The target was an archaeal CBS domain-containing protein.

Target sequence: MRNMVPTRTKKRSAASKSATNDVRRITCGLVMSKAHAVADSASVFDIVHAITEHDWDHIFIVDVDGVPMGRIHAVDVLKIIARKSVNRNVAWMHATPATQLIFMPPLSVRASTPLLKAGALMLVHDLNQLPVVDTDGVLLGVVSHSTMSRHLPRFLL

Starting minibinder: QDFFDFDDEDFQENLESKLAFAALDALMFYKKNPSENADSELQELAEKFEEILKNYVDGDGDSEFSEEDMEVFREFYEAFLESQQ

Backbone model:
């Protein structure tokens, strides 16, 4: 399985379908979804507001250059707010930087990374999604388990 | 077959890539939905599959799956599909 197969890319009308019939050629850049992000100056309140206003299940924090510093999942924010041992109210949420909710930088992939490899990375690292970044590390989008499942029928059926 | 201008090696490699993709998607689903009564054969295949993937992501970029790896993917995928009936 070592060769890319150029004969499938010659003048066929499948150009309008892109590389959907060859899973080796599906890259993260071709299929990524829009990423949701806030600046590193955001407060915990800004995170809660964005997630609840838009029904997002996650949000990235990016630095001034657009490089992801971390990802915050909605359920984790809710757990922190609901913590019974600490009184965390609206004033606390406004005063607390969102960056305090992240504890490790996200593993990322590039737009040229094969989707299959991104899926393997998600599985090996027990992650539901990966940020897609450019060569400077700037956030471009996101790939997830649903990205994998969305394209599966086109290749099997 | 004017619509599909493939040679046999190209076609075989594409089918193997589709199998790897489908099996990986199934393994992702399997791990997110653990069963208390998981079939021990399915679990053993899932563990072999995960080890192959660990080597794949840890290796150099142009890694290819061996025939043995592809057999694990196929066996897992078939066992997984039967478990979903």
């Amino acid at each position: 399985m070592r060769n890319m197969v150029p004969t499938r890319t010659k003048k066929r009308s499948a150009a309008s379908k892109s590389a959907t019939n060859d899973v080796r050629r599906i890259t993260c850049g071709l299929v990524m979804s829009k990423a949701h992000a806030v600046a590193d100056s955001a407060s915990v309140f800004d995170i809660v507001h964005a997630i609840t206003e838009h029904d997002w299940d996650h949000i990235f924090i990016v630095d001034v250059d657009g490089v992801p510093m971390g990802r915050i999942h909605a359920v984790d924010v809710l757990k922190i707010i609901a913590r019974k041992s600490v009184n965390r109210n609206v004033a606390w949420m406004h005063a607390t930087p969102a960056t305090q909710l992240i504890f490790m930088p996200p593993l990322s992939v590039r737009a040229s990374t094969p989707l299959l490899k991104a899926g393997a990375l998600m599985l090996v690292h027990d992650l539901n999604q990966l940020p897609v970044v450019d060569t400077d590390g700037v956030l471009l989008g996101v790939v997830s388990h649903s990205t994998m499942s969305r394209h599966l029928p086109r290749f099997l059926l | 077959q004017d619509f599909f201008d493939f040679d046999d090696e190209d076609f075989q490699e594409n089918l193997e890539s589709k199998l790897a993709f489908a099996a990986l998607d199934a393994l992702m689903f399997y791990k997110k939905n653990p069963s208390e009564n998981a079939d021990s054969e399915l679990q053993e295949l899932a563990e072999k599959f995960e080890e192959i993937l660990k080597n794949y992501v840890d290796g150099d970029g142009d890694s290819e799956f061996s025939e043995e790896d592809m057999e694990v993917f196929r066996e897992f995928y078939e066992a997984f599909l039967e478990s979903q009936q």

All structures and binding effects described here were predicted by computation, and none was measured.

## Mutant 1: L15R+S17Y

L15R+S17Y, in binder helix 1, improved predicted binding over the starting design and became the baseline. S17 had only grazed target V23 and R24, whereas the larger Y17 packed against both and against L116. Neither leucine nor arginine at position 15 made a lasting contact, so the tyrosine was the likelier contributor, although it was not tested alone.

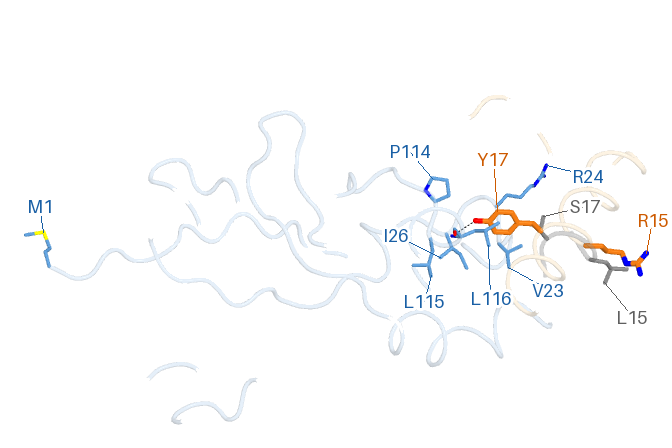
S17Y+L15R near target V23, R24 and L116, with old side chains gray, new ones orange and target residues blue. The close-ups each come from a single predicted structure, whose polar contacts are dashed; the text goes by what most predictions agree on, which may be fewer bonds.

## Mutant 2: D25Y+L27V

The helix 1 pair D25Y+L27V scored far below the baseline and was discarded. Y25 still met target L152 but lost the aspartate's hydrogen bond to S149, while V27 stayed against target L123. The binder shifted, and its Y17, L24 and M28 lost some packing, suggesting that the bulky ring or the shorter valine fitted poorly.

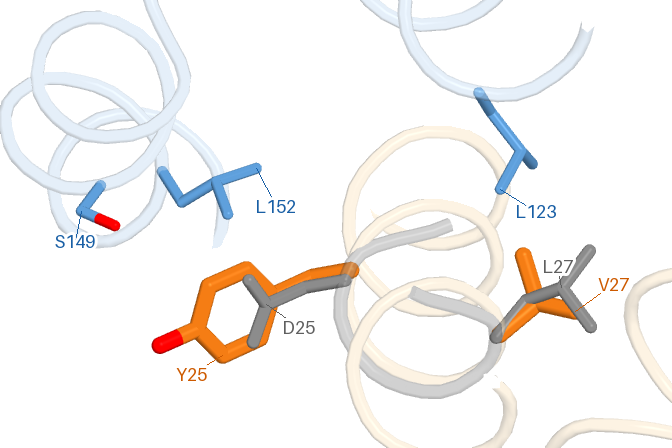
D25Y+L27V near target L123, S149 and L152, with the old binder superimposed on the new pose.

## Mutant 3: D25Q+L27M

With D25Q+L27M, predicted binding was essentially unchanged, and the baseline stood. Q25 preserved the hydrogen bond to target S149 and added packing on M148, while M27 still touched target L123. The binder moved, with gains and losses elsewhere that may have cancelled out. Position 25 appeared not to need a negative charge.

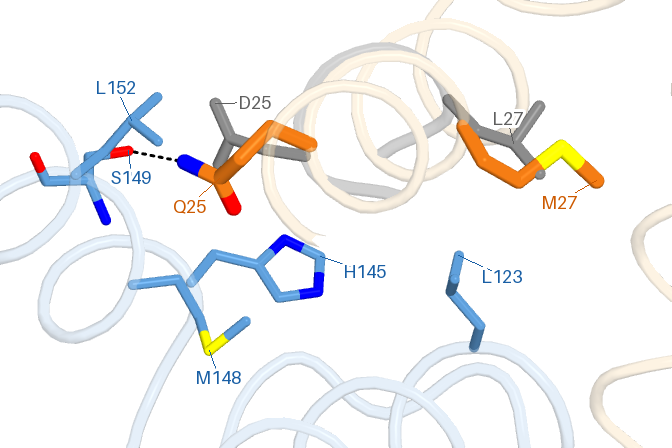
D25Q+L27M beside target L123, M148, S149 and L152.

## Mutant 4: K54V+Y56R

In helix 2, K54V+Y56R greatly reduced predicted binding and was not kept. K54 had rested on target V124, and Y56 on target K117 and A120. The mutant could not be placed reliably, so its contacts were unknown. Replacing an aromatic ring with a positive charge beside target K117 may have been unfavorable.

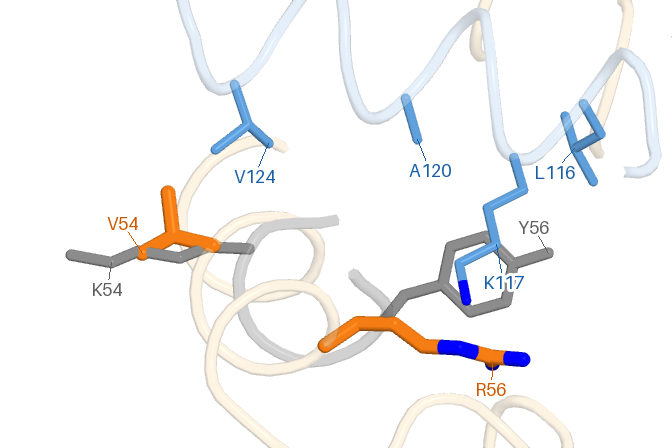
K54V+Y56R overlaid on the earlier pose, near target K117, A120 and V124.

## Mutant 5: K18I+Y56F

K18I+Y56F was predicted to bind more weakly than the baseline and was dropped. In helix 1, K18 had hydrogen-bonded to the backbone of target L157 and packed on V23 and F155. I18 touched target V23 and L156, but its side chain could not form such a bond. F56 retained the tyrosine's contacts, pointing to position 18 as the likelier cause. The binder also shifted, costing its F21 and L24 some packing.

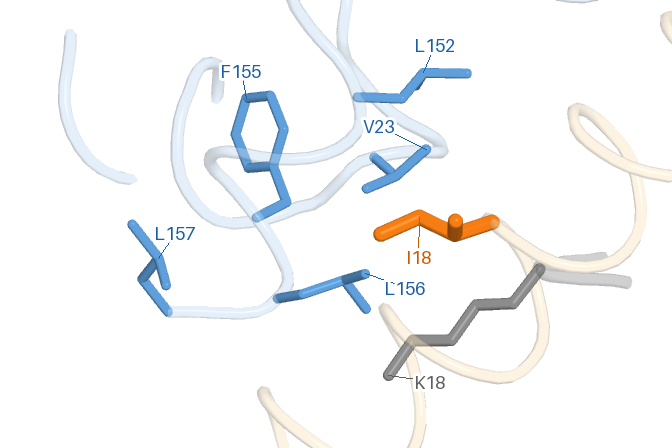
K18I beside target V23, F155, L156 and L157.

## Mutant 6: F21Y+D25V

F21Y+D25V, in helix 1, scored above the baseline and replaced it. Y21 kept the ring's contacts with target L115, L116, M148 and F155, reached L152, and hydrogen-bonded to the M148 backbone. V25 gave up the bond to target S149 but packed on M148 as well as L152. A satisfied hydroxyl and a nonpolar valine both plausibly suited this hydrophobic patch, though their effects were not separated.

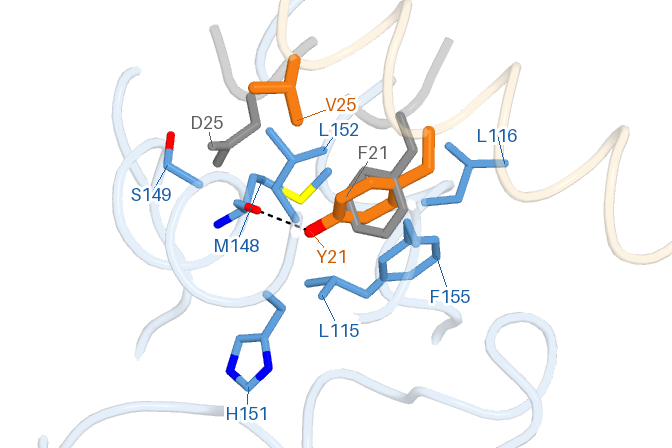
F21Y+D25V among target L115, L116, M148, S149 and L152.

## Mutant 7: L24I+M28F

Predicted binding was reduced by L24I+M28F, and this helix 1 pair was rejected. I24 exchanged target A120 for M148. The flexible M28 had reached target G119, M122, L123, H145 and M148, but in the shifted complex F28 retained only L123 and H145. A rigid ring probably followed this surface less well than methionine.

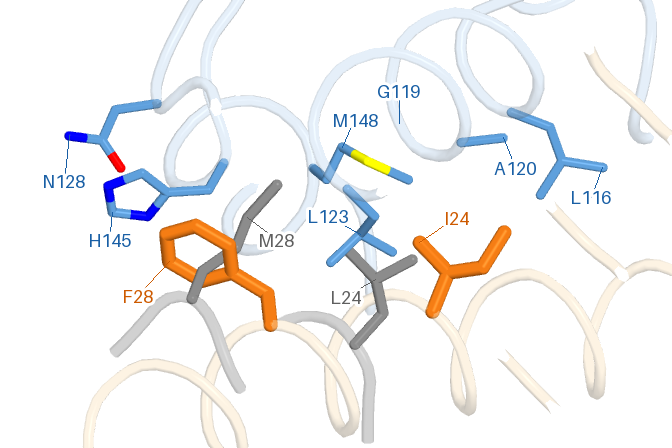
L24I+M28F near target G119, A120, L123, H145 and M148.

## Mutant 8: K18N+Y21F

K18N+Y21F scored about level with the baseline and was not adopted. N18 hydrogen-bonded to the target backbone at N21 and V23 instead of L157, and the binder moved. F21 lost the bond to target M148 but gained packing on V23 and H151. The new interactions may have roughly compensated for the old.

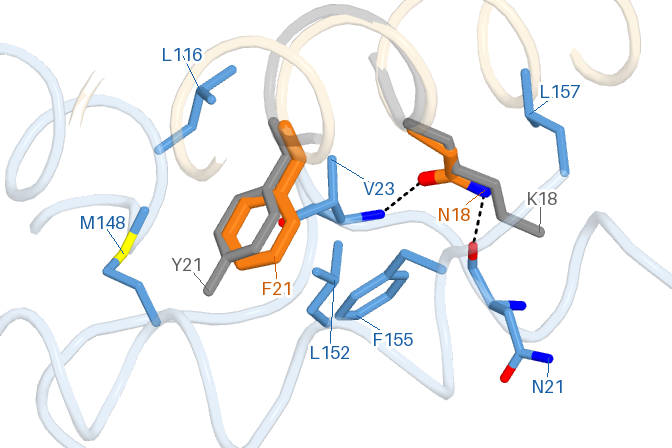
K18N+Y21F near target N21, V23, M148 and L157, with the old binder superimposed on the new pose.

## Mutant 9: N14A+K18N+L24I+Y56F

N14A+K18N+L24I+Y56F was predicted to bind more tightly and became the baseline. In helix 1, A14 settled against target D22, which the asparagine had only brushed. N18 again bonded to the backbone of target N21 and V23, and I24 again traded target A120 for M148. In helix 2, F56 stayed on target K117 and A120. Binder K31 also gained a hydrogen bond to the target L123 backbone.

All but N14A had appeared in level or lower-scoring mutants, so the gain may have come from the alanine or from the combination.

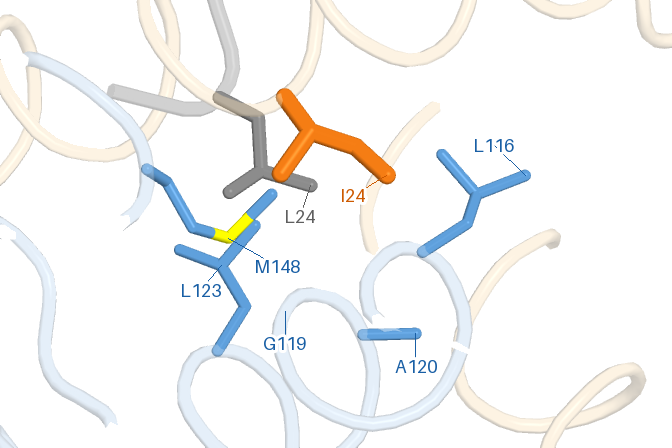
L24I among target L116, G119, A120, L123 and M148.

## Mutant 10: E13M+Y21K

E13M+Y21K, in helix 1, sharply reduced predicted binding and was discarded. E13 had formed a salt bridge with target R24, and Y21 had occupied the hydrophobic patch around target L115, M148 and F155. No dependable complex emerged. Losing the ion pair and placing a charge among nonpolar side chains were both plausible penalties.

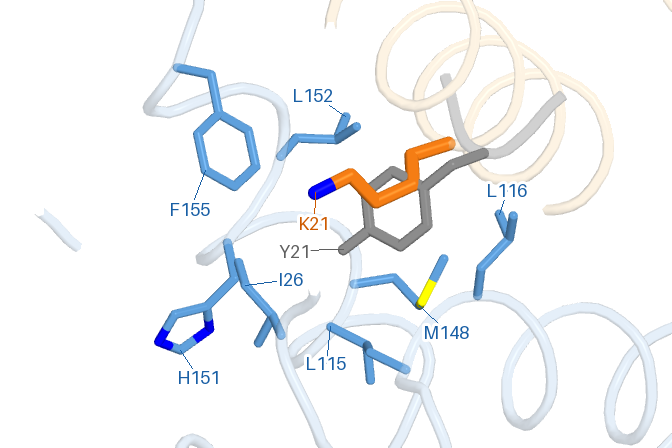
Y21K near target L115, L116, M148, L152 and F155.

## Mutant 11: F3I+L53F

F3I+L53F fell far below the baseline, which was retained. F3, in the binder's N-terminal loop, had contacted target K10, while L53 in helix 2 had lain against target A120 and L123. The mutant's placement was uncertain. A larger residue at position 53 may have crowded the interface, but the loss of the F3 ring could also have mattered.

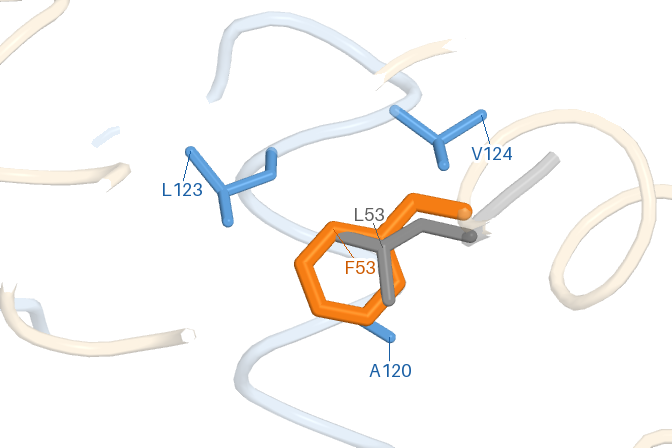
L53F overlaid on the earlier pose, near target A120, L123 and V124.

## Mutant 12: A14L+Y17L

Much weaker binding was predicted for A14L+Y17L, and neither substitution was kept. L14 lost the alanine's contact with target D22, and L17 touched target V23 and R24 but no longer reached L116. The binder shifted, and its N18 lost the backbone bonds to target N21 and V23. New polar contacts elsewhere, including a salt bridge from binder E64 to target R24, apparently did not compensate.

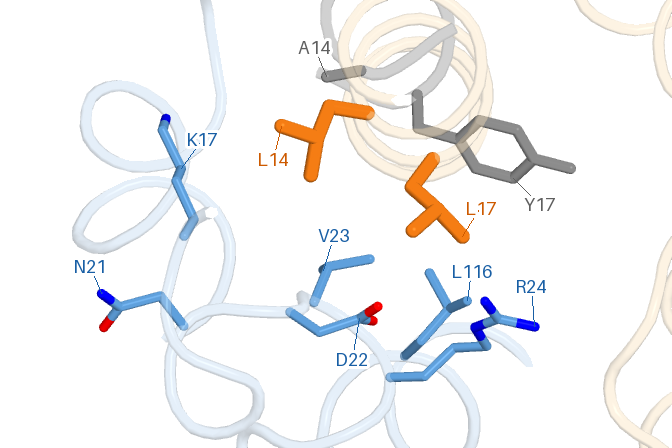
A14L+Y17L near target D22, V23, R24 and L116.

## Mutant 13: F3L+Y17W+A22S+L27K

F3L+Y17W+A22S+L27K scored far below the baseline and was set aside. L3 lost contact with target K10. In helix 1, W17 and K27 kept their predecessors' partners, and S22 met target L156. As the binder moved, its A14 left target D22, and its Y21 exchanged target F155 for H151 and P153. These mixed changes did not clearly explain so large a drop.

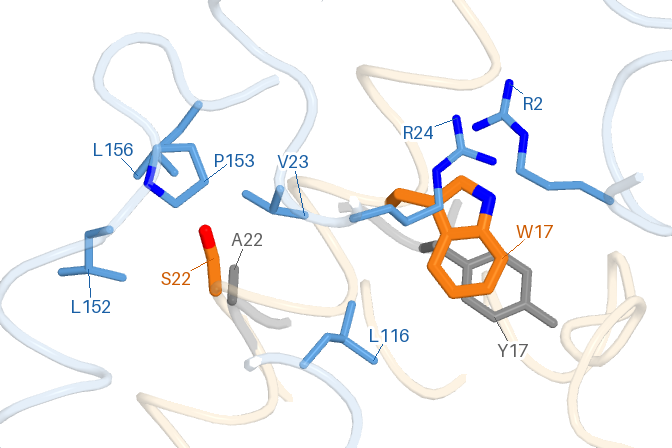
Y17W+A22S near target R24, L116, L152 and L156.

## Mutant 14: F4L+I24A+V25A+F65L

Predicted binding was greatly reduced with F4L+I24A+V25A+F65L, so the baseline stood. The binder's loop residues F4 and F65 had scarcely met the target, whereas its I24 and V25 together had covered target L116, L123, M148 and L152. Although no reliable complex was obtained, shortening both to alanine probably removed central hydrophobic packing. Effects of the loop substitutions on the binder's fold could not be excluded.

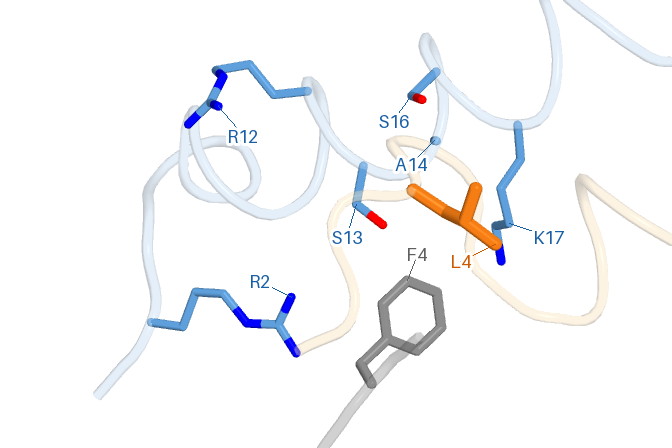
F4L overlaid on the earlier pose, near target R2, S13 and A14.

## Mutant 15: D7E+E13F+N18L+Y21N

D7E+E13F+N18L+Y21N, all in helix 1, was predicted to bind far more weakly and was rejected. D7 had touched target A14. The other substitutions removed the charge paired with target R24, the amide bonded to the target backbone, and the ring in the hydrophobic patch. The mutant had no trustworthy placement, and any of these changes could have contributed.

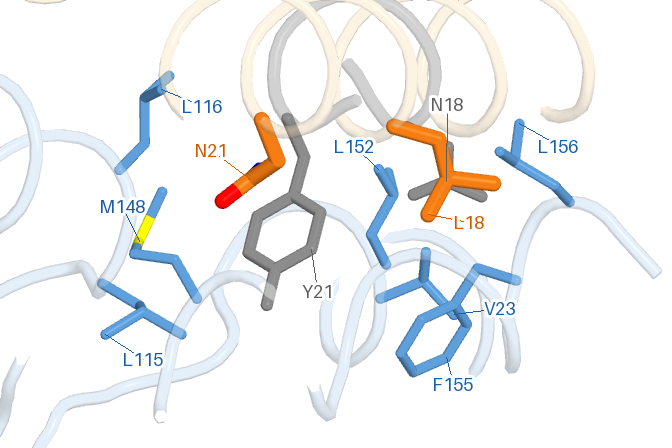
N18L+Y21N near target V23, L115, M148 and F155.

## Final design and target preferences

Mutant 9 was the best design overall and scored far above the start. It carried N14A+L15R+S17Y+K18N+F21Y+L24I+D25V+Y56F.

Final sequence: QDFFDFDDEDFQEAREYNLAYAAIVALMFYKKNPSENADSELQELAEKFEEILKNFVDGDGDSEFSEEDMEVFREFYEAFLESQQ

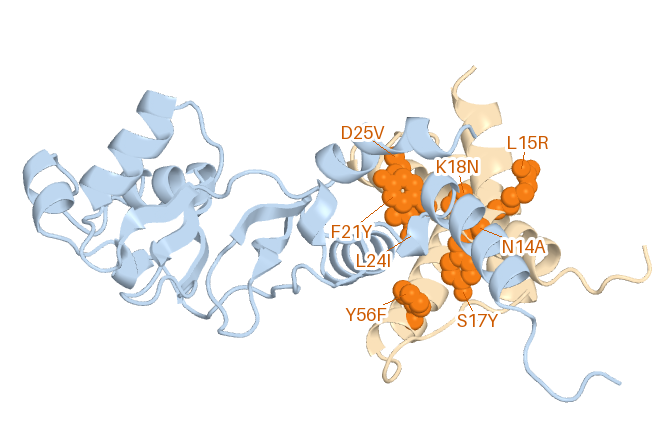
The final complex, with the target pale blue, the binder pale orange and side chains that differ from the start as orange spheres.

The predictions favored a hydrophobic face on binder helix 1, set against the target helices spanning L115 to V124 and H145 to F155. This face had tyrosine or phenylalanine at position 21, isoleucine or leucine at 24, valine at 25, leucine at 27 and a flexible methionine at 28. Toward target N21 to R24, they favored glutamate at binder position 13, a small residue at 14, tyrosine at 17, and a side chain at 18 able to hydrogen-bond to the target backbone. Binder helix 2 completed the surface with L53, V57 and an aromatic residue at 56.

Because substitutions were always tested in groups, preferences at single positions remained inferences. With that limit, the predictions argued against charged or small polar residues at binder position 21, aliphatic residues at 3, 17 or 18, alanines at 24 and 25, aromatic rings at 25, 28 or 53, and arginine at 56.